# Shaping a minibinder against a Cytophagales plasmid stabilization protein

Target, a plasmid stabilization protein from Cytophagales: MKIQSHGSFERDLKKLPDAVLDEIEKIYVAIEEAQSLNDLTYSVRKMEGNKKLKAFRLRLGENSDYRIGFYLEGDTVVLSRILNRKDIYKKFPPKK

Starting minibinder, 88 residues: MEFLYDLLKEVKEFDPDNVRAIVFKLGEFLRQAEKEKDPEERKELLSLLLKAQKEMDARKDPFAHNRIFNFFYDRFRRRLEKAEEAEA

This is the structural model for those sequences.
Amino acid sequence: MKIQSHGSFERDLKKLPDAVLDEIEKIYVAIEEAQSLNDLTYSVRKMEGNKKLKAFRLRLGENSDYRIGFYLEGDTVVLSRILNRKDIYKKFPPKK
Amino acid sequence: MEFLYDLLKEVKEFDPDNVRAIVFKLGEFLRQAEKEKDPEERKELLSLLLKAQKEMDARKDPFAHNRIFNFFYDRFRRRLEKAEEAEA
């Protein structure tokens, strides 16, 4: 799948520990090699809301406290936020 | 080892449509080199990574203004430098 990112995702990256950054690198490779979200081995949860804009949360590891908030637009994954569990529920998706 | 030679070839041929994977594969091989217990193998892995870095650094904008890929490339450069210092 194709990958794009929001500026907010770029800003979130700057605060992350090295181990989390290592996992994000693996997730980038996994997304690019995948044909669909079903090809991913990570836990992905679809968020309810706008029918046009499909929003999802991905858990970085089985017991990781970190989540990626992203949108799926056709075959393109748009990375929006990378935050811990408490912050991702509060901040993603952004309120209107 | 042979996969790293293939990666170096991809860096030299630099295709903008395929550039996205290069930075993350460099990271994977660096993590492999950091964990390698055989000093001869580790030294060879680091040498090949340094060659790949030199090829990437020779480009004006290796990731076509993509800030995410440049972020991870800068991370790779810093970690490779640290690994080289530990080897010295």
């Amino acid at each position: 799948m194709k990958i794009q990112s929001h500026g907010s995702f770029e800003r979130d990256l700057k605060k992350l520990p090295d181990a989390v950054l290592d996992e994000i690198e693996k997730i980038y490779v996994a997304i690019e090699e995948a044909q669909s979200l079903n090809d991913l081995t990570y836990s992905v949860r679809k968020m309810e809301g706008n029918k046009k804009l499909k929003a999802f949360r991905l858990r970085l590891g089985e017991n990781s406290d970190y989540r990626i908030g992203f949108y799926l637009e056709g075959d393109t994954v748009v990375l929006s936020r990378i935050l811990n569990r408490k912050d991702i529920y509060k901040k993603f998706p952004p309120k209107k | 080892m042979e996969f790293l030679y293939d990666l170096l070839k991809e860096v030299k041929e630099f295709d903008p449509d395929n550039v996205r994977a290069i930075v993350f594969k460099l990271g994977e091989f660096l993590r492999q080199a950091e964990k390698e217990k055989d000093p001869e193998e580790r030294k060879e892995l680091l040498s090949l990574l340094l060659k790949a870095q030199k090829e990437m650094d020779a480009r004006k904008d290796p990731f076509a203004h993509n800030r995410i890929f440049n972020f991870f490339y800068d991370r790779f450069r810093r970690r490779l430098e640290k690994a080289e210092e530990a080897e010295a």

The site lay mostly on the target's helices. Phe9, Leu13, Leu21, Ile24, Tyr28 and Val29 formed a hydrophobic surface, bordered by acids including Asp18, Asp22 and Glu25. The binder met it with helices 2 and 4. All structures and binding outcomes described here were computational predictions, and none was measured.

## The hydrophobic surface and its acidic edge

The first variant combined Arg31Glu in binder helix 2 with Phe71Leu and Arg75Lys in helix 4, and scored far below the starting design. Both arginines had formed salt bridges with target Asp22 and Glu25, while Phe71 had rested against target Leu13, Lys14 and Leu21. The variant could not be placed reliably. Charge repulsion and reduced packing were both plausible, but the swaps could not be judged separately.

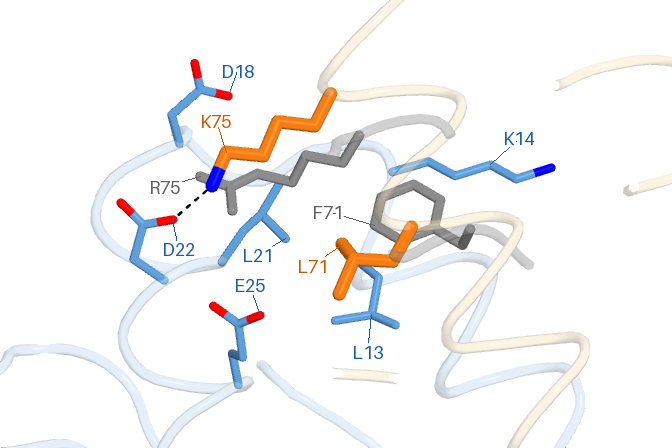
Binder Arg75Lys and Phe71Leu, with old side chains in gray, new ones in orange, and target Leu13, Lys14, Asp18, Leu21, Asp22 and Glu25 in blue. These views use one predicted model apiece and draw its polar contacts as dashes; the discussion ignores those that don't recur across predictions.

Arg75His alone was predicted to bind far more weakly than the start. The arginine had paired with target Asp18, Asp22 and Glu25, hydrogen-bonded to the Asp18 backbone and leaned on Leu21. No dependable complex emerged with histidine, which is shorter and mostly neutral and probably could not satisfy those acids in this setting.

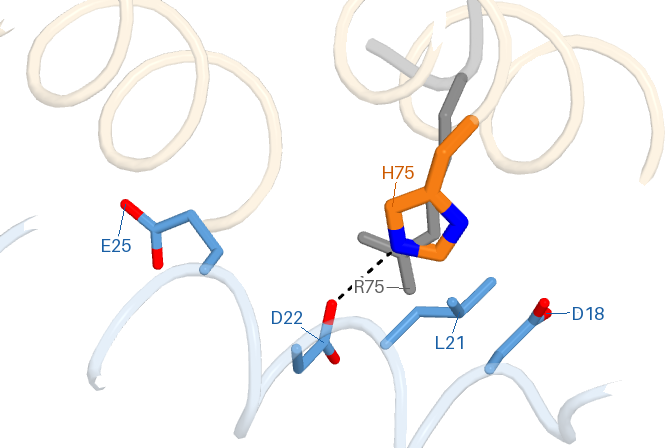
Binder Arg75His beside target Asp18, Leu21, Asp22 and Glu25.

With Phe24Met, in helix 2, predicted affinity was higher, and this variant became the current lead. Methionine kept the ring's contacts with target Glu25 and Tyr28, while binder Lys25 took over against target Val29. Binder Arg20 left target Glu32 to lie against Tyr28 and hydrogen-bond to it, and binder Ile68 lost target Ser5. A slimmer, flexible side chain may have let the helix settle more comfortably.

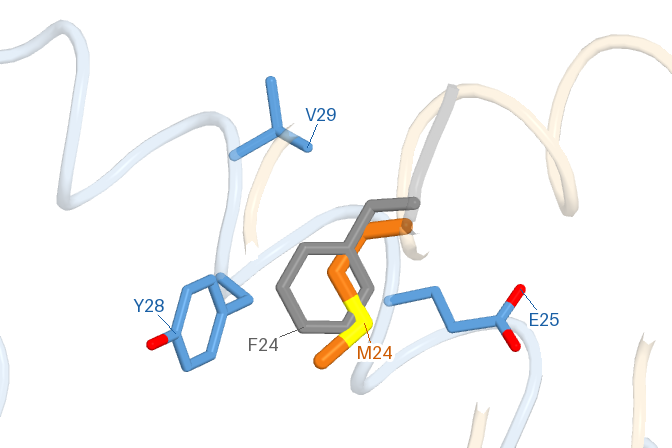
Binder Phe24Met with target Glu25, Tyr28 and Val29.

Pairing Glu28Gln in helix 2 with Phe72Thr in helix 4 lowered predicted affinity sharply. Binder Glu28 had only grazed target Glu25 and Lys26, whereas Phe72 had nestled among target Leu13, Leu21, Ile24 and Glu25. Trading that ring for a small polar group was the likelier cause, although there was no trustworthy bound model to inspect.

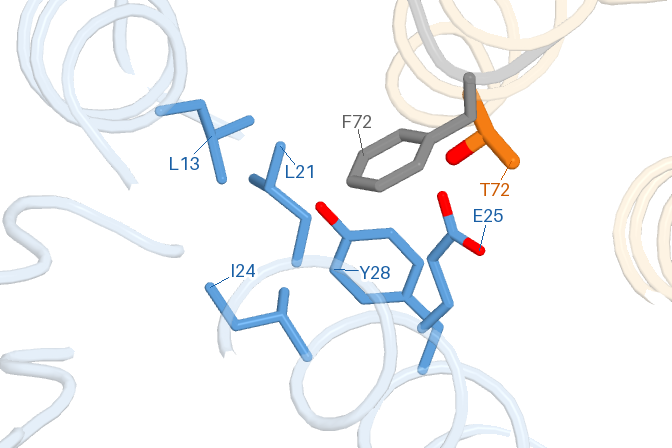
Binder Phe72Thr with target Leu13, Leu21, Ile24, Glu25 and Tyr28.

Arg67Asn, Phe71Tyr and Arg79Ile, all in helix 4, together scored far below the current lead. Arg67 had touched target Glu10, Phe71 had covered target Leu13, Lys14 and Leu21, and Arg79 had formed a salt bridge with target Asp22. The new arrangement was uncertain. Removing positive charge could have hurt, as could bringing a hydroxyl up to the leucines.

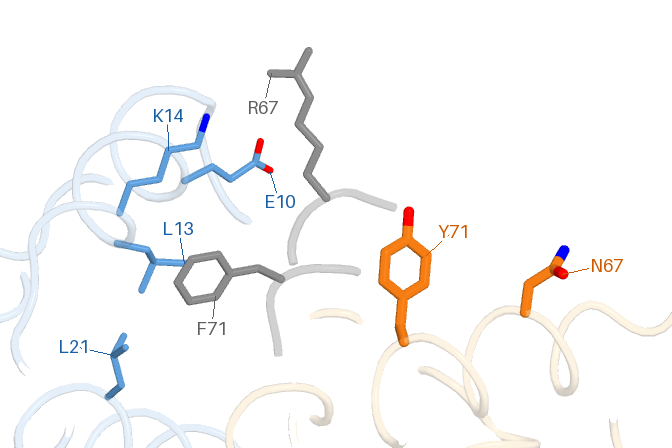
Binder Phe71Tyr and Arg67Asn, superimposed on the earlier design's pose, near target Glu10, Leu13, Lys14 and Leu21.

Met24Leu with Phe72Leu was predicted to impair binding severely, and gave no convincing complex. Met24 had lain against target Glu25 and Tyr28, and Phe72 against the patch around target Leu13 and Ile24. Both swaps preserved hydrophobicity, which suggested that size or shape mattered at one position at least.

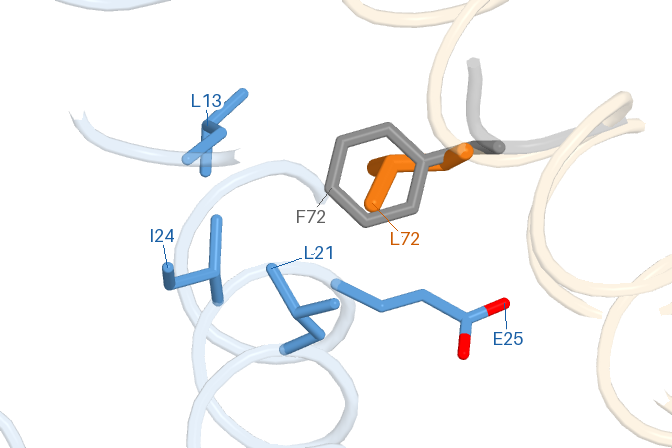
Binder Phe72Leu facing target Leu13, Leu21, Ile24 and Glu25.

Glu28Val in helix 2 and Ile68Leu in helix 4 together scored above the current lead, and both were carried forward. Valine packed against target Glu25 and Lys26, which the glutamate had hardly reached. Leu68 kept target Phe9, but neither it nor binder Arg67 now packed against target Glu10. Removing an acid beside target Glu25 while adding packing was an attractive explanation, though neither swap was tested alone.

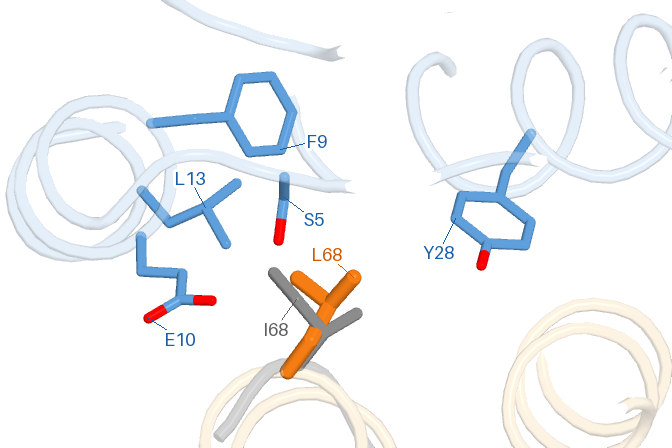
Binder Ile68Leu with target Ser5, Phe9, Glu10, Leu13 and Tyr28.

Predicted affinity was far lower for Lys25Glu in helix 2 combined with Phe72Asn. Binder Lys25 had contacted target Val29, and Phe72 had covered target Leu13, Leu21, Ile24 and Glu25. The new contacts could not be established, but an amide would suit that largely hydrophobic patch poorly, and extra negative charge may have been unwelcome near so many acids.

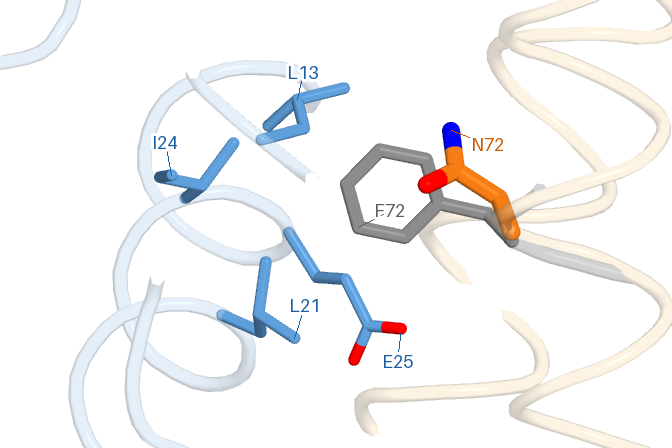
Binder Phe72Asn, overlaid on the earlier design's pose, with target Leu13, Leu21, Ile24 and Glu25.

## The polar rim and positions beyond it

A variant carrying Arg20Val and Ala21Ser in helix 2, along with Arg75His, scored about level with the current lead and was not kept. Val20 touched target Tyr28 without the old hydrogen bond, Ser21 hydrogen-bonded to target Glu32 where alanine had simply packed, and binder Lys25 lost target Val29. His75 gave up the arginine's salt bridges but lay against target Asp18 and Leu21 and hydrogen-bonded to Asp22. Binder Arg79 gained a salt bridge to target Glu25, perhaps helping this design tolerate a histidine that the start could not.

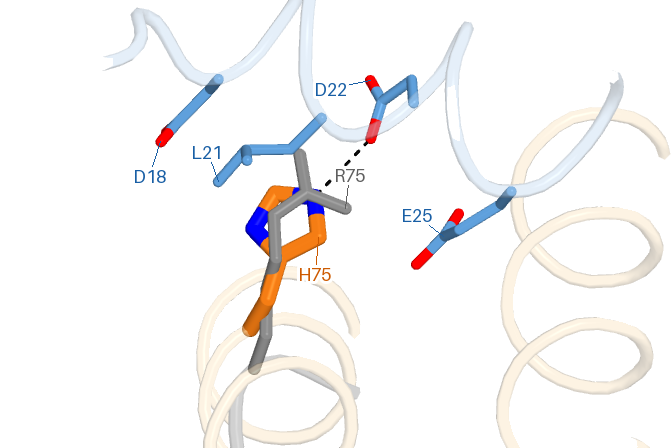
Binder Arg75His among target Asp18, Leu21, Asp22 and Glu25.

Glu41Arg, in helix 3, was predicted to weaken binding. Neither side chain made lasting contact with the target. Elsewhere, binder Arg20 lost its hold on target Tyr28, and binder Ala21 parted from target Glu32. The contacts did not explain how a swap outside the interface produced those changes.

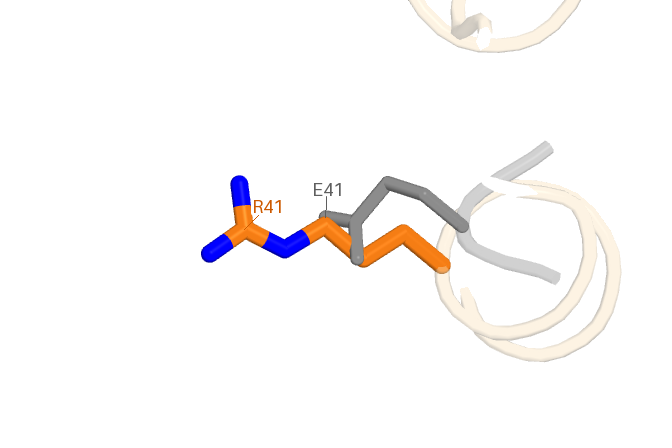
Binder Glu41Arg, with no target residue near enough to be drawn.

Gly27Glu in helix 2, with Arg67Pro and Arg75Trp, scored far below the current lead, and its bound geometry was unresolved. Gly27 had just brushed target Glu25, Arg67 had skimmed target Glu10, and Arg75 had engaged the acidic cluster. Each swap carried a possible penalty: an acid beside an acid, a proline within a helix, and a bulky neutral ring in place of salt bridges.

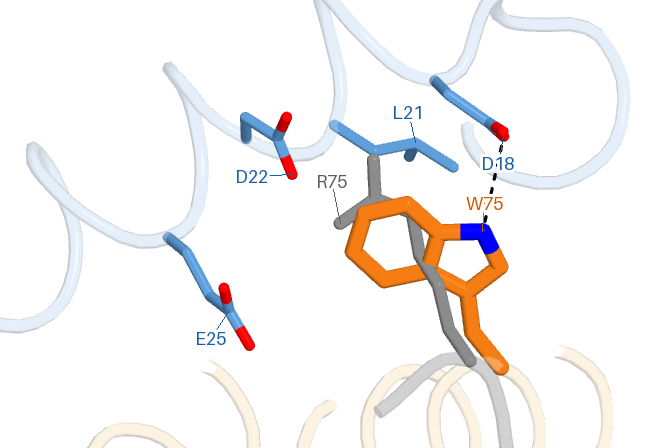
Binder Arg75Trp with target Asp18, Leu21, Asp22 and Glu25.

## Around target Tyr28 and Asp22

Met24Val alone made predicted affinity much lower. Valine still touched target Glu25 and Tyr28 and even added Val29, but binder Val28 lost target Lys26 and binder Phe72 lost target Leu21. The short, beta-branched side chain may have altered how both helices sat. Like the original phenylalanine, it reached target Val29 yet fared worse than methionine.

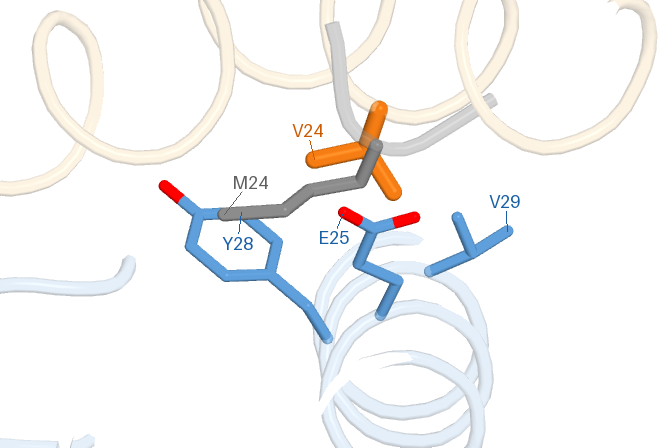
Binder Met24Val against target Glu25, Tyr28 and Val29.

The combination of Arg20Lys, Leu68Phe and Arg79Met was predicted to bind more weakly than the current lead. Phe68 spread beyond the leucine's contact with target Phe9 to reach Ser5, Glu10, Leu13 and Tyr28, and binder Arg67 gained a salt bridge to target Glu10. However, Lys20 scarcely met target Tyr28, Met79 lost the salt bridge to target Asp22, and binder Ala21 left target Glu32. Those losses may have outweighed the added packing, or the larger ring may itself have fitted poorly.

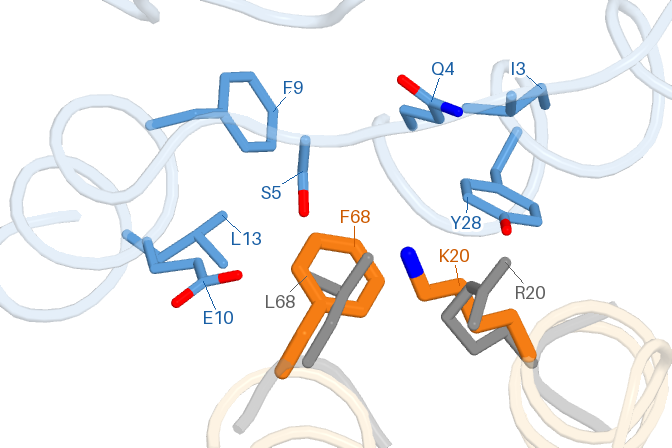
Binder Leu68Phe and Arg20Lys with target residues including Ser5, Phe9, Glu10, Leu13 and Tyr28.

Arg20Lys with Arg75Val scored far below the current lead. The arginines had hydrogen-bonded to target Tyr28 and bridged the target's acidic cluster, respectively, and no reliable model showed what replaced those contacts. Valine offers neither arginine's charge nor histidine's hydrogen bonding, making position 75 the stronger suspect.

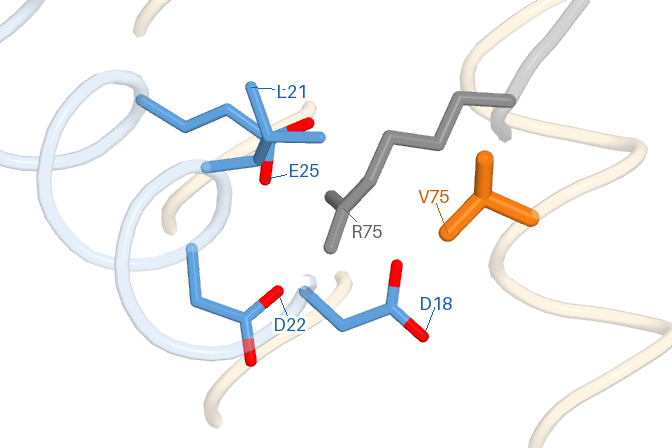
Binder Arg75Val, placed on the earlier design's pose, beside target Asp18, Leu21, Asp22 and Glu25.

Arg20Val and Arg31Thr in helix 2, with Pro39Ala in helix 3, were predicted to improve binding, and this variant became the current lead. Val20 kept nonpolar contact with target Tyr28 without the hydrogen bond. Thr31 gave up the salt bridge to target Asp22, and position 39 stayed off the interface. Meanwhile, binder Arg67 regained packing against target Glu10, and binder Arg79 added a salt bridge to target Glu25. Removing Arg31 may have freed the acids for Arg79, but that bridge had also appeared in the earlier Val20 variant with Arg31 intact, so no single swap could take the credit.

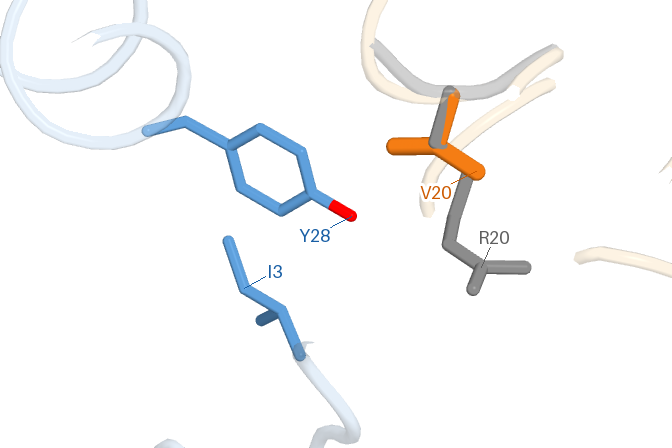
Binder Arg20Val with target Ile3 and Tyr28.

## The acidic cluster and the binder's amino terminus

Leu7Val in helix 1, together with Arg75His, left predicted affinity essentially unchanged, and the current lead stayed. Neither residue at position 7 engaged the target steadily. His75 again replaced the salt bridges with packing against target Asp18 and Leu21 and a hydrogen bond to Asp22, while binder Arg67 slipped off target Glu10.

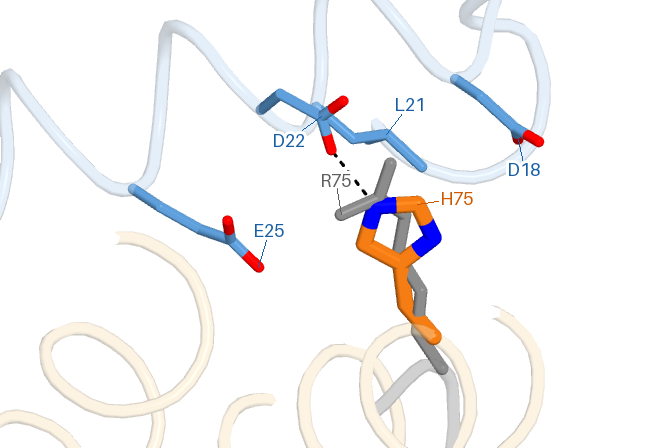
Binder Arg75His near target Asp18, Leu21, Asp22 and Glu25.

Met1Pro at the amino terminus, Tyr5Arg in helix 1 and Arg75His together scored on a par with the current lead and were not adopted. Positions 1 and 5 had no persistent target contact before or after. His75 repeated its contacts with target Asp18, Leu21 and Asp22, and binder Arg67 again lost target Glu10. Wherever histidine was tolerated, binder Arg79 reached target Glu25, which was consistent with compensation but did not prove it.

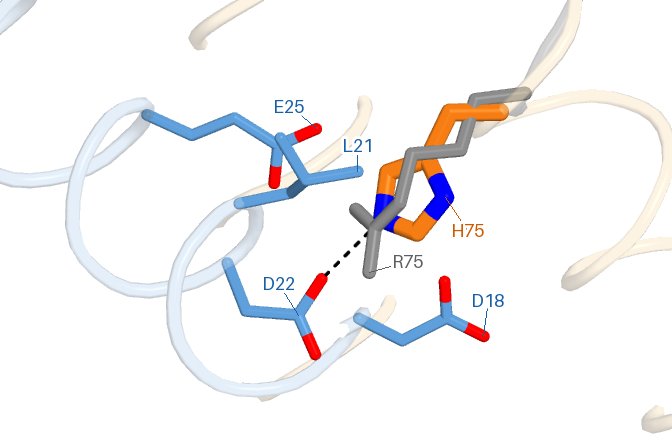
Target Asp18, Leu21, Asp22 and Glu25 around binder Arg75His.

## The whole interface

The best design carried Arg20Val, Phe24Met, Glu28Val, Arg31Thr, Pro39Ala and Ile68Leu. It was predicted to bind far more tightly than the start, and its interface was modelled with confidence.

Final sequence: MEFLYDLLKEVKEFDPDNVVAIVMKLGVFLTQAEKEKDAEERKELLSLLLKAQKEMDARKDPFAHNRLFNFFYDRFRRRLEKAEEAEA

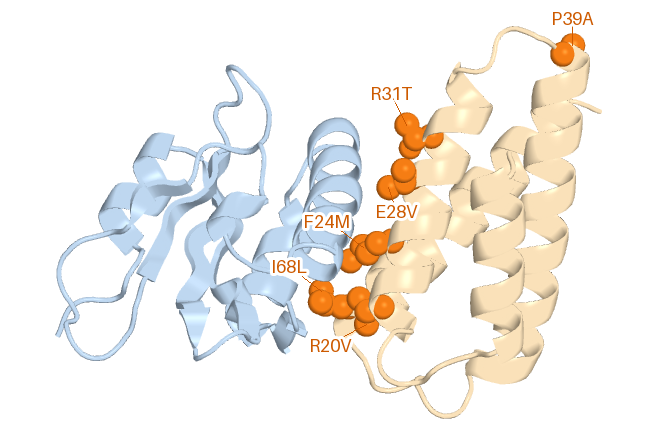
The final complex, with the target in pale blue, the binder in pale orange and side chains that differ from the start as orange spheres.

The predictions favored a hydrophobic center on binder helix 4, with Phe71 and Phe72 over target Leu13 and Leu21, and Leu68 against target Phe9. Every variant that replaced either phenylalanine scored far lower, although each included other swaps. On binder helix 2, they favored flexible methionine at 24 over phenylalanine or valine. Valines at 20 and 28, each introduced with other changes, suited the surfaces of target Tyr28 and of target Glu25 and Lys26, respectively.

At the target's Asp18, Asp22 and Glu25, the predictions favored binder Arg75 and Arg79. Histidine served at 75 only in later backgrounds, and binder Arg31 was dispensable in the final combination. The choices to avoid, mostly inferred from combined swaps, were acids facing that cluster, hydrophobic replacements for Arg75 or Arg79, proline in helix 4, and smaller or polar side chains in place of binder Phe72.